Side-chain substitutions in a minibinder against a cupin domain protein

The site on this cupin domain protein posed a mixed chemical problem. Its strands and loops placed positively charged lysines among tyrosines, leucines and polar amides, so a partner had to cover nonpolar surface without leaving buried charges or hydrogen-bonding groups unsatisfied. All structures and binding effects described here were computed, and none was measured.

Target sequence: MEKIKKQNNFCDIQNKKNLSKNKIIRFKNNQWNTIKSIPYKDKSGNWALIERFPLIASNAIKFEVRYFEIAQGGCSSLEYHKHAHVVICLKGKGKIRLGNKYKVLKYLDIAYIAPNEIHQLLNPYKEPFGFLCIVDKERDKPVEIKD

Starting binder, 94 residues: MKELMDMLEEVDSDPDPTVAEMKEFKKEFLKYMEKYGKGVDLEKLKKMSASELYALLGLVYHAILDKEKNGENVTEDTFNKELDKALKERDKQQ

Structure prediction before any mutation:
């Protein structure tokens, strides 16, 4: 079933109406059952084997919680921006570029990506690489870098 | 085939490669593929960034290891076919 048309339903717009009620987003069968993933593409239009899950966004808080999953062989854009990231690995492991090196980020490791630091995440490993990404709700657009 | 597998093992190992080391790896891999990459789209490989290629070769390496574990005879032709398959799958995701 295609997803787009259901967004016009009043009940489906609660993310934009400020989450005024308590909420639990359930993780079951290795997925977030009530969250629709969004394929992630870089500015070149190339598919990077990444799914984005927008978990928590609300006018009541100043940050946004998202989950990304990079399939084996996938790679995010190489970029920088003024806003920082907090990245927490929740599935598998991957590589994260911090400065001039690519480092392993494994289960429950936490990476802080400082403002304006060039960064990229990639998965050269056997299993899907999944991580939470916490960022400012109001944030600048990234600048993509070509390798 | 041994030279190829040694190169790919570096992708799977847990060193902290620098950007320069990844670029050098790409150069070495492309030189190898110019000689032994029969049926592989070399121009597509050249267009990939070093980090993109690094991640893709991790996928191919594990596919080859799985074939070995299942008792298959792996050759350079086996690798080239897996690499071509991975490149085509990447294109389909667009």
């Amino acid at each position: 079933m295609e997803k787009i048309k259901k967004q016009n339903n009043f009940c489906d717009i609660q993310n934009k109406k400020n989450l005024s009620k308590n909420k639990i987003i359930r993780f079951k069968n290795n997925q977030w059952n009530t969250i629709k993933s969004i394929p992630y593409k870089d500015k070149s239009g190339n598919w990077a084997l990444i799914e984005r899950f927008p978990l928590i966004a609300s006018n009541a808080i100043k940050f946004e919680v998202r989950y990304f999953e990079i399939a084996q062989g996938g790679c995010s854009s190489l970029e920088y921006h003024k806003h920082a990231h907090v990245v927490i690995c929740l599935k598998g492991k991957g590589k994260i570029r911090l400065g001039n090196k690519y480092k392993v980020l494994k289960y429950l490791d936490i990476a802080y990506i400082a403002p304006n630091e060039i960064h990229q995440l990639l998965n050269p490993y056997k299993e899907p690489f999944g991580f939470l990404c916490i960022v400012d709700k109001e944030r600048d657009k990234p600048v993509e870098i070509k390798d | 085939m041994k030279e190829l597998m040694d190169m790919l093992e570096e992708v799977d190992s847990d060193p902290d490669p620098t950007v320069a080391e990844m670029k050098e790896f790409k150069k070495e891999f492309l030189k190898y593929m110019e000689k032994y990459g029969k049926g592989v789209d070399l121009e597509k490989l050249k267009k990939m960034s070093a980090s993109e290629l690094y991640a893709l070769l991790g996928l191919v390496y594990h596919a080859i290891l799985d074939k070995e574990k299942n008792g298959e005879n792996v050759t350079e032709d086996t690798f080239n076919k897996e690499l071509d398959k991975a490149l085509k799958e990447r294109d389909k995701q667009q």

The starting binder laid the loop after its first helix along the target's strands, with a backbone hydrogen bond from binder Pro17 to target Tyr102. Its fourth helix ran past target Gly73, Leu122 and Lys126, and its tail lay near target Trp47. A script chose the substitutions, all in the binder. Each candidate was built on and compared with the template, meaning the best design up to that point.

Leucine 56 to phenylalanine was computed to be positive for binding. Both side chains, on the fourth helix, only grazed target Gly73. Elsewhere, binder Glu52 no longer sat close to the like charge of target Asp42. Relief of that repulsion may have helped, but the contacts at position 56 did not explain the gain. This candidate became the template.

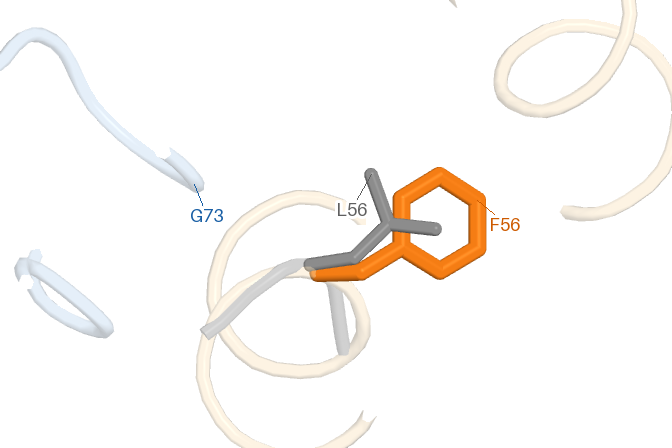
Leucine 56 to phenylalanine beside target Gly73, with the old side chain gray, the new one orange and target residues blue. Dashes in these pictures mark polar contacts in a single prediction; the description keeps to bonds found in a majority of the models.

The candidate combining aspartate 12 to threonine, phenylalanine 56 to leucine, leucine 59 to glutamine and histidine 62 to glutamate was predicted to bind far more weakly than the template. Binder Glu62 lost the histidine's packing against target Lys126, despite its complementary charge, and only brushed target Gln72. Binder Gln59 kept target Gln72 but lost Gly73, while Thr12 in the binder's first helix made no lasting contact. The earlier gain at position 56 was also reversed, so no single substitution could take the blame. The template was kept.

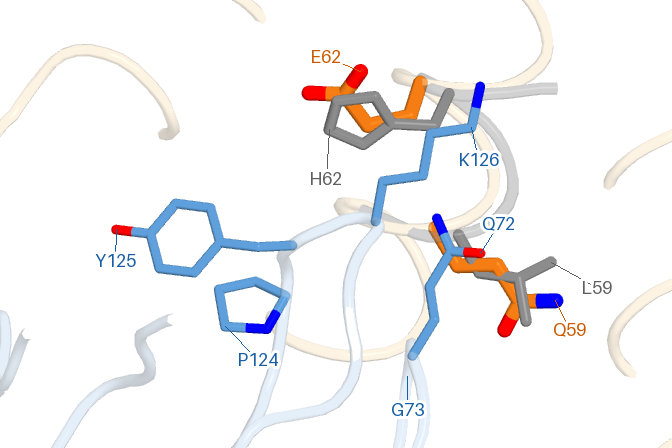
Leucine 59 to glutamine and histidine 62 to glutamate, with target Gln72, Gly73, Tyr125 and Lys126.

Aspartate 12 to glycine, proline 17 to leucine, tyrosine 36 to asparagine and alanine 63 to isoleucine were together flagged as probably tighter than the template. Binder Leu17 retained the backbone hydrogen bond to target Tyr102, though not the proline's packing, and binder Gly12 grazed target Tyr125. Positions 36 and 63 had no steady target contact before or after. Binder Asp16 gained a salt bridge to target Lys103, and binder Tyr54 gained packing on target Leu122. The interface may have settled differently, but the credit could not be divided. All four substitutions entered the template.

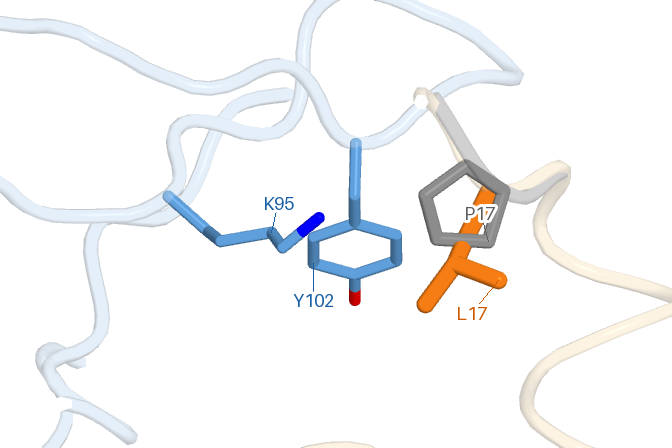
Proline 17 to leucine, with target Lys95 and Tyr102.

With tyrosine 54 to glutamate, the modeled binder held the target far less firmly. The tyrosine, on the fourth helix, had packed against target Lys95, Leu122 and Pro124. Glutamate formed a salt bridge with that lysine and kept the leucine, but lost the proline. Backbone hydrogen bonds from binder Ser13 to target Tyr125 and binder Pro15 to target Lys95 also disappeared, although binder Val11 gained one to the same lysine. A charge pair apparently could not replace a broad ring on this largely nonpolar patch. Tyrosine stayed.

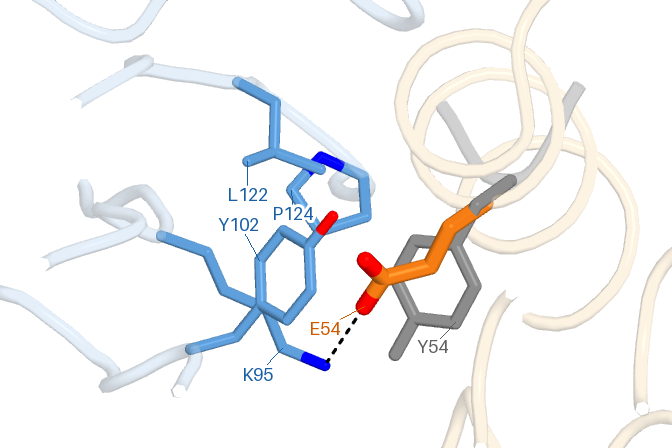
Tyrosine 54 to glutamate, with target Lys95, Leu122 and Pro124.

The valine 11 to alanine candidate had a predicted grip no tighter or looser than before. On the first helix, valine had only skimmed target Pro124 and Tyr125, and alanine still skimmed the proline, so there was probably little packing to lose. The salt bridge from binder Asp16 to target Lys103 vanished without evident cost. The template was unchanged.

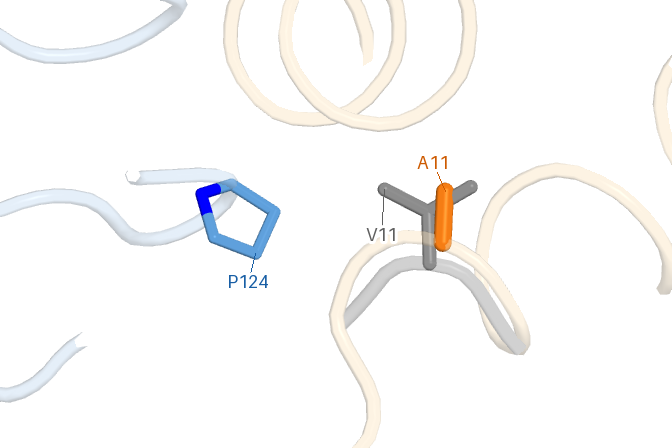
Valine 11 to alanine near target Pro124.

When arginine 90 to isoleucine was modeled, the complex was essentially unaffected. The arginine, on the fifth helix, had made only glancing contact with target Asn46, and isoleucine made no steady contact. Binder Glu52 also stopped packing on that asparagine. The position appeared peripheral, and the substitution was not kept.

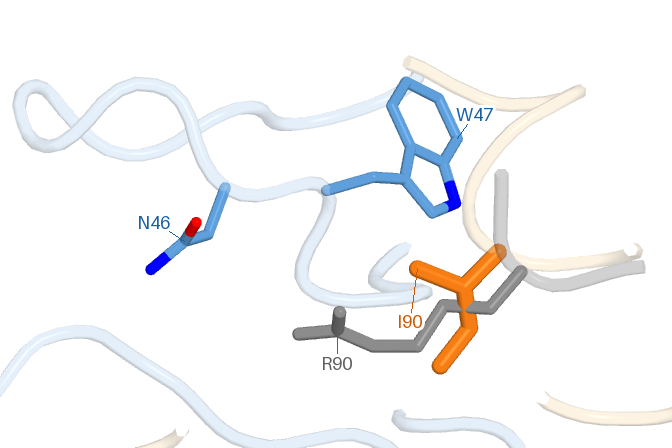
Arginine 90 to isoleucine, with target Asn46 and Trp47.

Serine 49 to arginine was computed to be flat for binding. The serine, just before the fourth helix, had lightly touched target Asp147. Arginine reached farther, packing on target Leu78 and hydrogen bonding to the backbone of target Ile145. The cost of ordering and desolvating a long, charged side chain may have offset these contacts. Serine stayed.

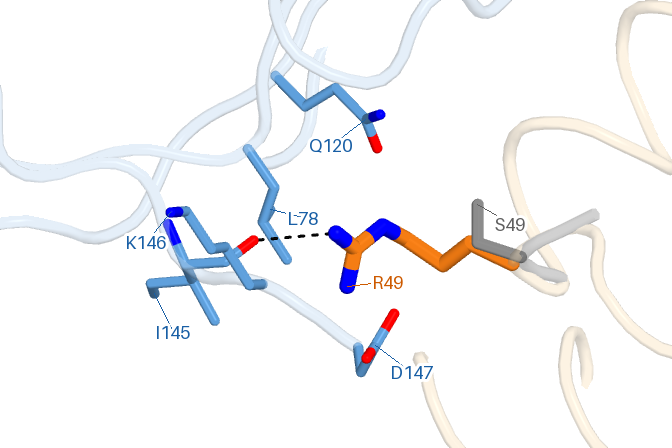
Serine 49 to arginine, with target Leu78, Ile145 and Asp147.

The glutamine 94 to methionine candidate was expected to bind on par with the template. At the binder's very end, faint contacts with target Gly45 and Trp47 gave way to packing on target Asn46. Chain ends are often mobile, which could explain why this added nothing. The substitution was set aside.

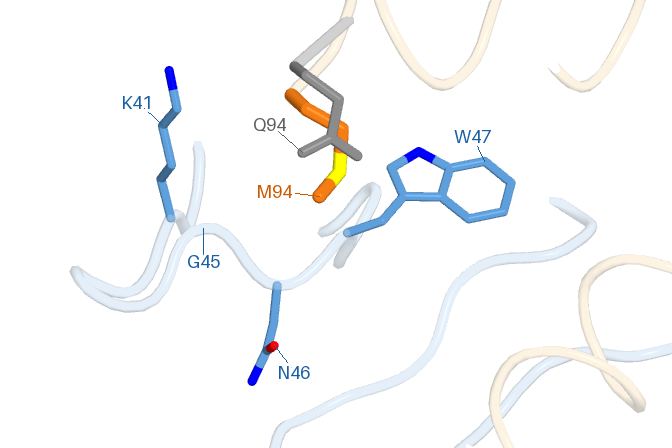
Glutamine 94 to methionine, with target Gly45, Asn46 and Trp47.

Tyrosine 54 to lysine was flagged as probably looser than the template. Lysine lost the ring's packing on target Leu122 and barely reached target Lys95 and Pro124. Binder Thr18 also slipped off target Lys101, and binder Glu52 off target Asn46. Since either charge had fared worse here, loss of the aromatic surface was a likelier shared cause than charge repulsion. The template kept its tyrosine.

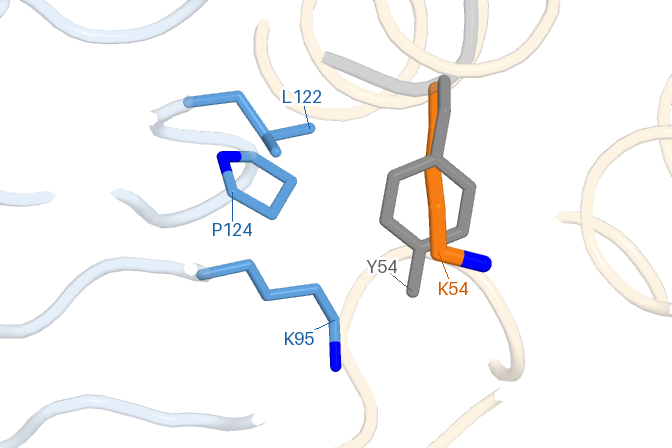
Tyrosine 54 to lysine, with target Lys95, Leu122 and Pro124.

With glutamate 89 to arginine, the binder was predicted to hold the target about as firmly. Neither residue steadily touched the target from the fifth helix, which presumably made the charge reversal harmless. Binder Thr18 and Glu52 lost the same packing as in the previous candidate, suggesting that those contacts mattered little. The template stood.

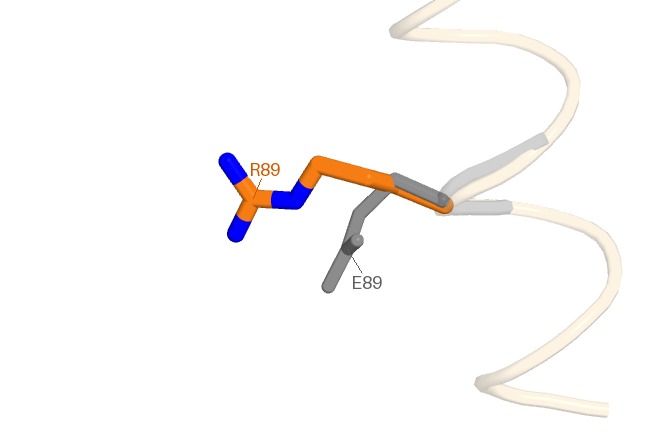
Glutamate 89 to arginine, with no target residue close enough to be drawn.

The histidine 62 to leucine candidate had a far looser predicted grip. Leucine packed on target Tyr125 and Lys126 from the fourth helix just as histidine had, so the local contacts did not explain the drop. In the binder's loop, Ser13 lost its backbone hydrogen bond to target Tyr125, Asp14 gained a hydrogen bond to that tyrosine, and Asp16 lost its salt bridge. Histidine's compact, polar ring may have fitted in a way that nonpolar bulk could not. It was retained.

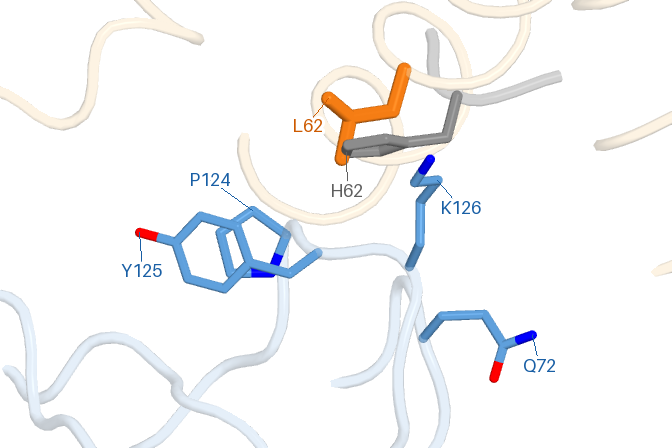
Histidine 62 to leucine, with target Tyr125 and Lys126.

When valine 19 to alanine was modeled, the complex was about as stable as before. On the second helix, alanine gave up packing on target Arg97 and Tyr102 but kept both the packing and the backbone hydrogen bond with target Asn100. Binder Tyr54 also lost contact with target Leu122. The main chain seemed to matter more than the side chain at position 19. Valine stayed.

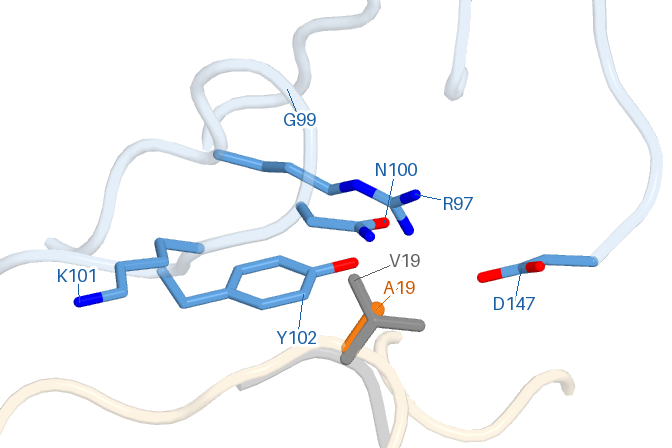
Valine 19 to alanine, with target Arg97, Asn100 and Tyr102.

Aspartate 16 to tyrosine, leucine 59 to tyrosine, histidine 62 to tyrosine and glutamine 93 to tryptophan were together computed to be strongly negative for binding. The new tyrosines packed on the same target residues as their predecessors, but position 16 lost its salt bridge to target Lys103. Binder Trp93 merely brushed target Gly45. Although binder Tyr54 gained a hydrogen bond to target Lys95, the binder's loop lost backbone bonds to target Lys95 and Tyr125 and a salt bridge to target Lys93. Added bulk may have displaced the loop, though no substitution was isolated. None was kept.

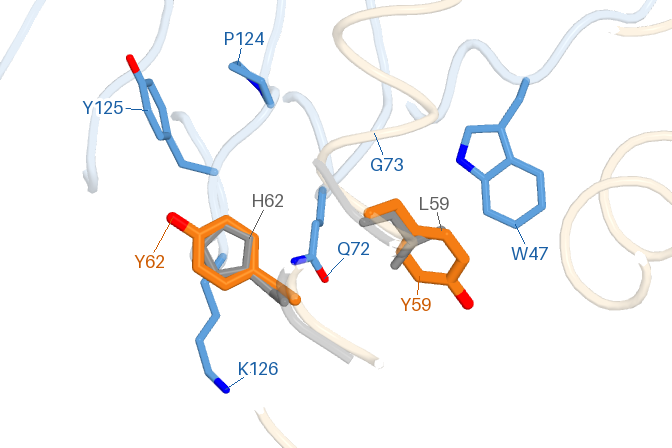
Histidine 62 to tyrosine and leucine 59 to tyrosine, with target Gln72, Tyr125 and Lys126.

The glutamine 93 to asparagine candidate was predicted to bind much like the template. The shorter amide grazed target Asn46 and Trp47 instead of Trp47 and Leu49. One faint contact replaced another, consistent with the fifth helix contributing little. The template remained.

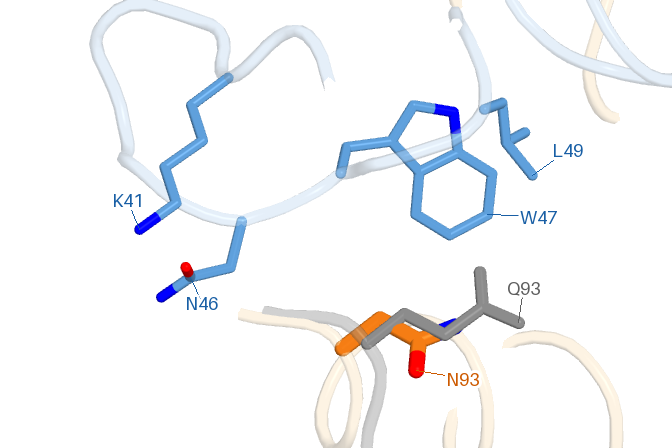
Glutamine 93 to asparagine, with target Asn46, Trp47 and Leu49.

Glycine 12 to methionine, methionine 22 to aspartate, serine 51 to leucine and histidine 62 to glutamine were together flagged as probably far looser. No reliable bound arrangement emerged, so the new contacts were unknown. In the template, binder Met22 and Ser51 had packed on target Tyr102, and the serine had hydrogen bonded to target Gln120. Aspartate would put charge against that ring and leucine could not supply that bond, but replacing binder His62 was also a plausible cause. The candidate was dropped.

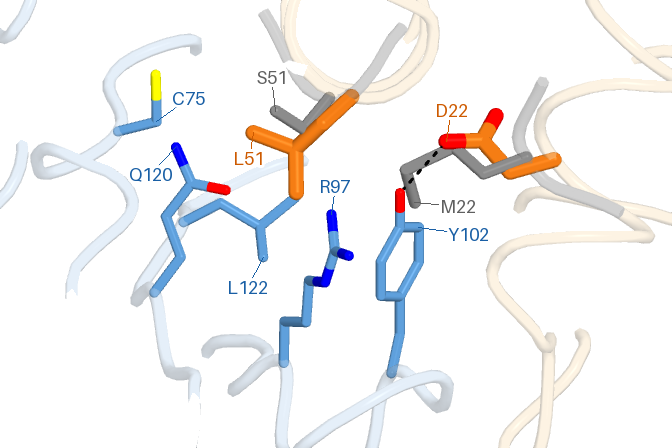
Serine 51 to leucine and methionine 22 to aspartate, with target Tyr102 and Gln120.

With glutamate 52 to phenylalanine, the modeled binder held the target less firmly. The ring, on the fourth helix, still packed on target Cys75 but lost the glutamate's hydrogen bond and packing with target Asn46. Binder Ser13, Asp14 and Pro15 also lost polar links to target Tyr125, Lys93 and Lys95, respectively. Since packing on the asparagine had been lost harmlessly before, a bulky ring shifting the binder seemed the likelier cause. Glutamate stayed.

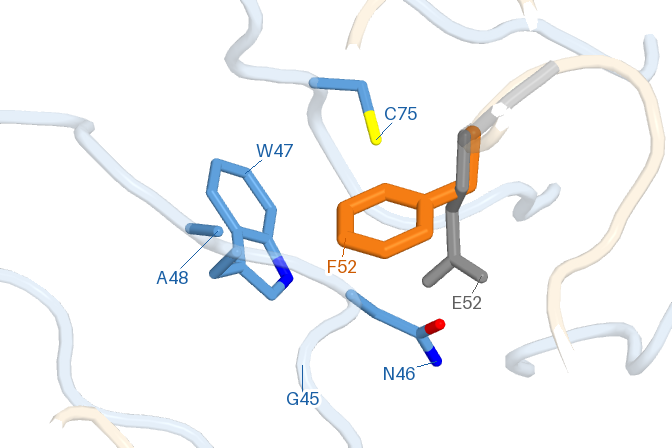
Glutamate 52 to phenylalanine, with target Asn46 and Cys75.

The proline 15 to glycine candidate had a tighter predicted grip than the template. The backbone hydrogen bond from this loop position to target Lys95 survived, and neighboring binder Asp14 gained a salt bridge to target Lys106. Proline restricts the backbone whereas glycine frees it, which may have let the aspartate reach that lysine. This candidate became the template.

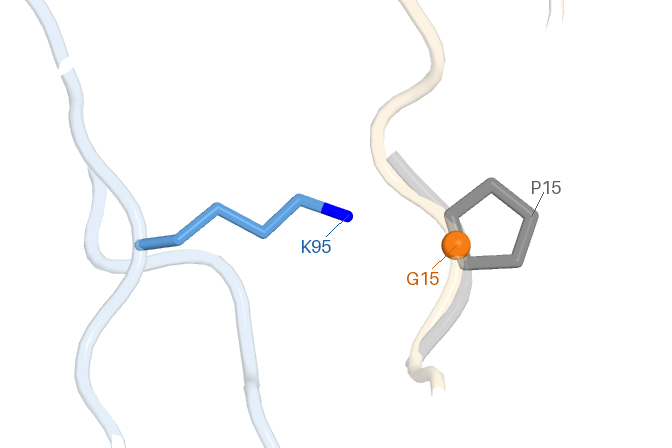
Proline 15 to glycine beside target Lys95.

When valine 19 to isoleucine, serine 51 to asparagine, histidine 62 to phenylalanine and aspartate 66 to alanine were modeled together, the complex was greatly destabilized. Binder Ile19 and Phe62 kept their predecessors' contacts, and binder Asn51 hydrogen bonded to target Tyr102, Gln120 and Asp147. Binder Ala66, however, lost the salt bridge to target Lys126, and binder Glu52 left target Cys75. The extra hydrogen bonds evidently did not compensate. Losing the histidine or the salt bridge could have been responsible, and the template was kept.

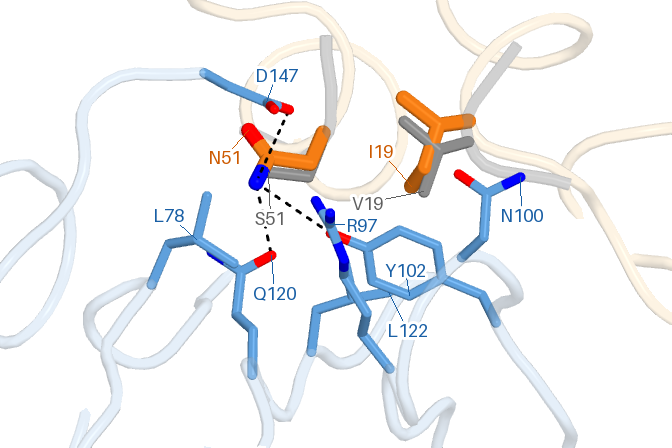
Valine 19 to isoleucine and serine 51 to asparagine, with target Arg97, Asn100, Tyr102, Gln120 and Asp147.

The best design overall carried aspartate 12 to glycine, proline 15 to glycine, proline 17 to leucine, tyrosine 36 to asparagine, leucine 56 to phenylalanine and alanine 63 to isoleucine. It was predicted to bind far better than the starting binder, with a confidently modeled interface.

Final binder: MKELMDMLEEVGSDGDLTVAEMKEFKKEFLKYMEKNGKGVDLEKLKKMSASELYAFLGLVYHIILDKEKNGENVTEDTFNKELDKALKERDKQQ

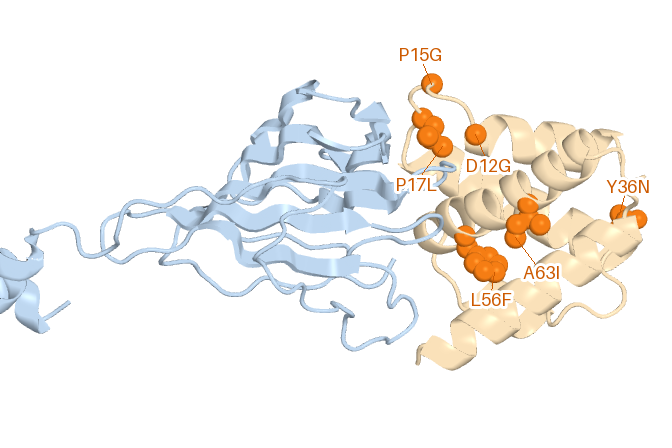
The final complex, with the target pale blue, the binder pale orange and side chains that differ from the start as orange spheres.

On the binder's fourth helix, the predictions favored Tyr54 over target Leu122 and Pro124, and His62 against target Tyr125 and Lys126. They favored Phe56 over leucine, for unclear reasons, and Glu52 over a bulky ring. The binder also retained a small, polar Ser51 at target Gln120, a nonpolar Met22 on target Tyr102, a nonpolar Leu59 on target Gln72 and an acidic Asp66 at target Lys126, though none was tested alone.

From binder positions 13 to 19, the predictions favored a backbone able to hydrogen bond with target Lys95, Asn100, Tyr102 and Tyr125, with glycine at position 15 and aspartates at 14 and 16 facing target lysines. They argued against charge at position 54 and against replacing binder His62, since every candidate lacking it fared far worse, although only leucine was tried alone. Single substitutions at binder positions 11, 19, 49, 89, 90, 93 and 94 left predicted binding about the same, even when they added contacts.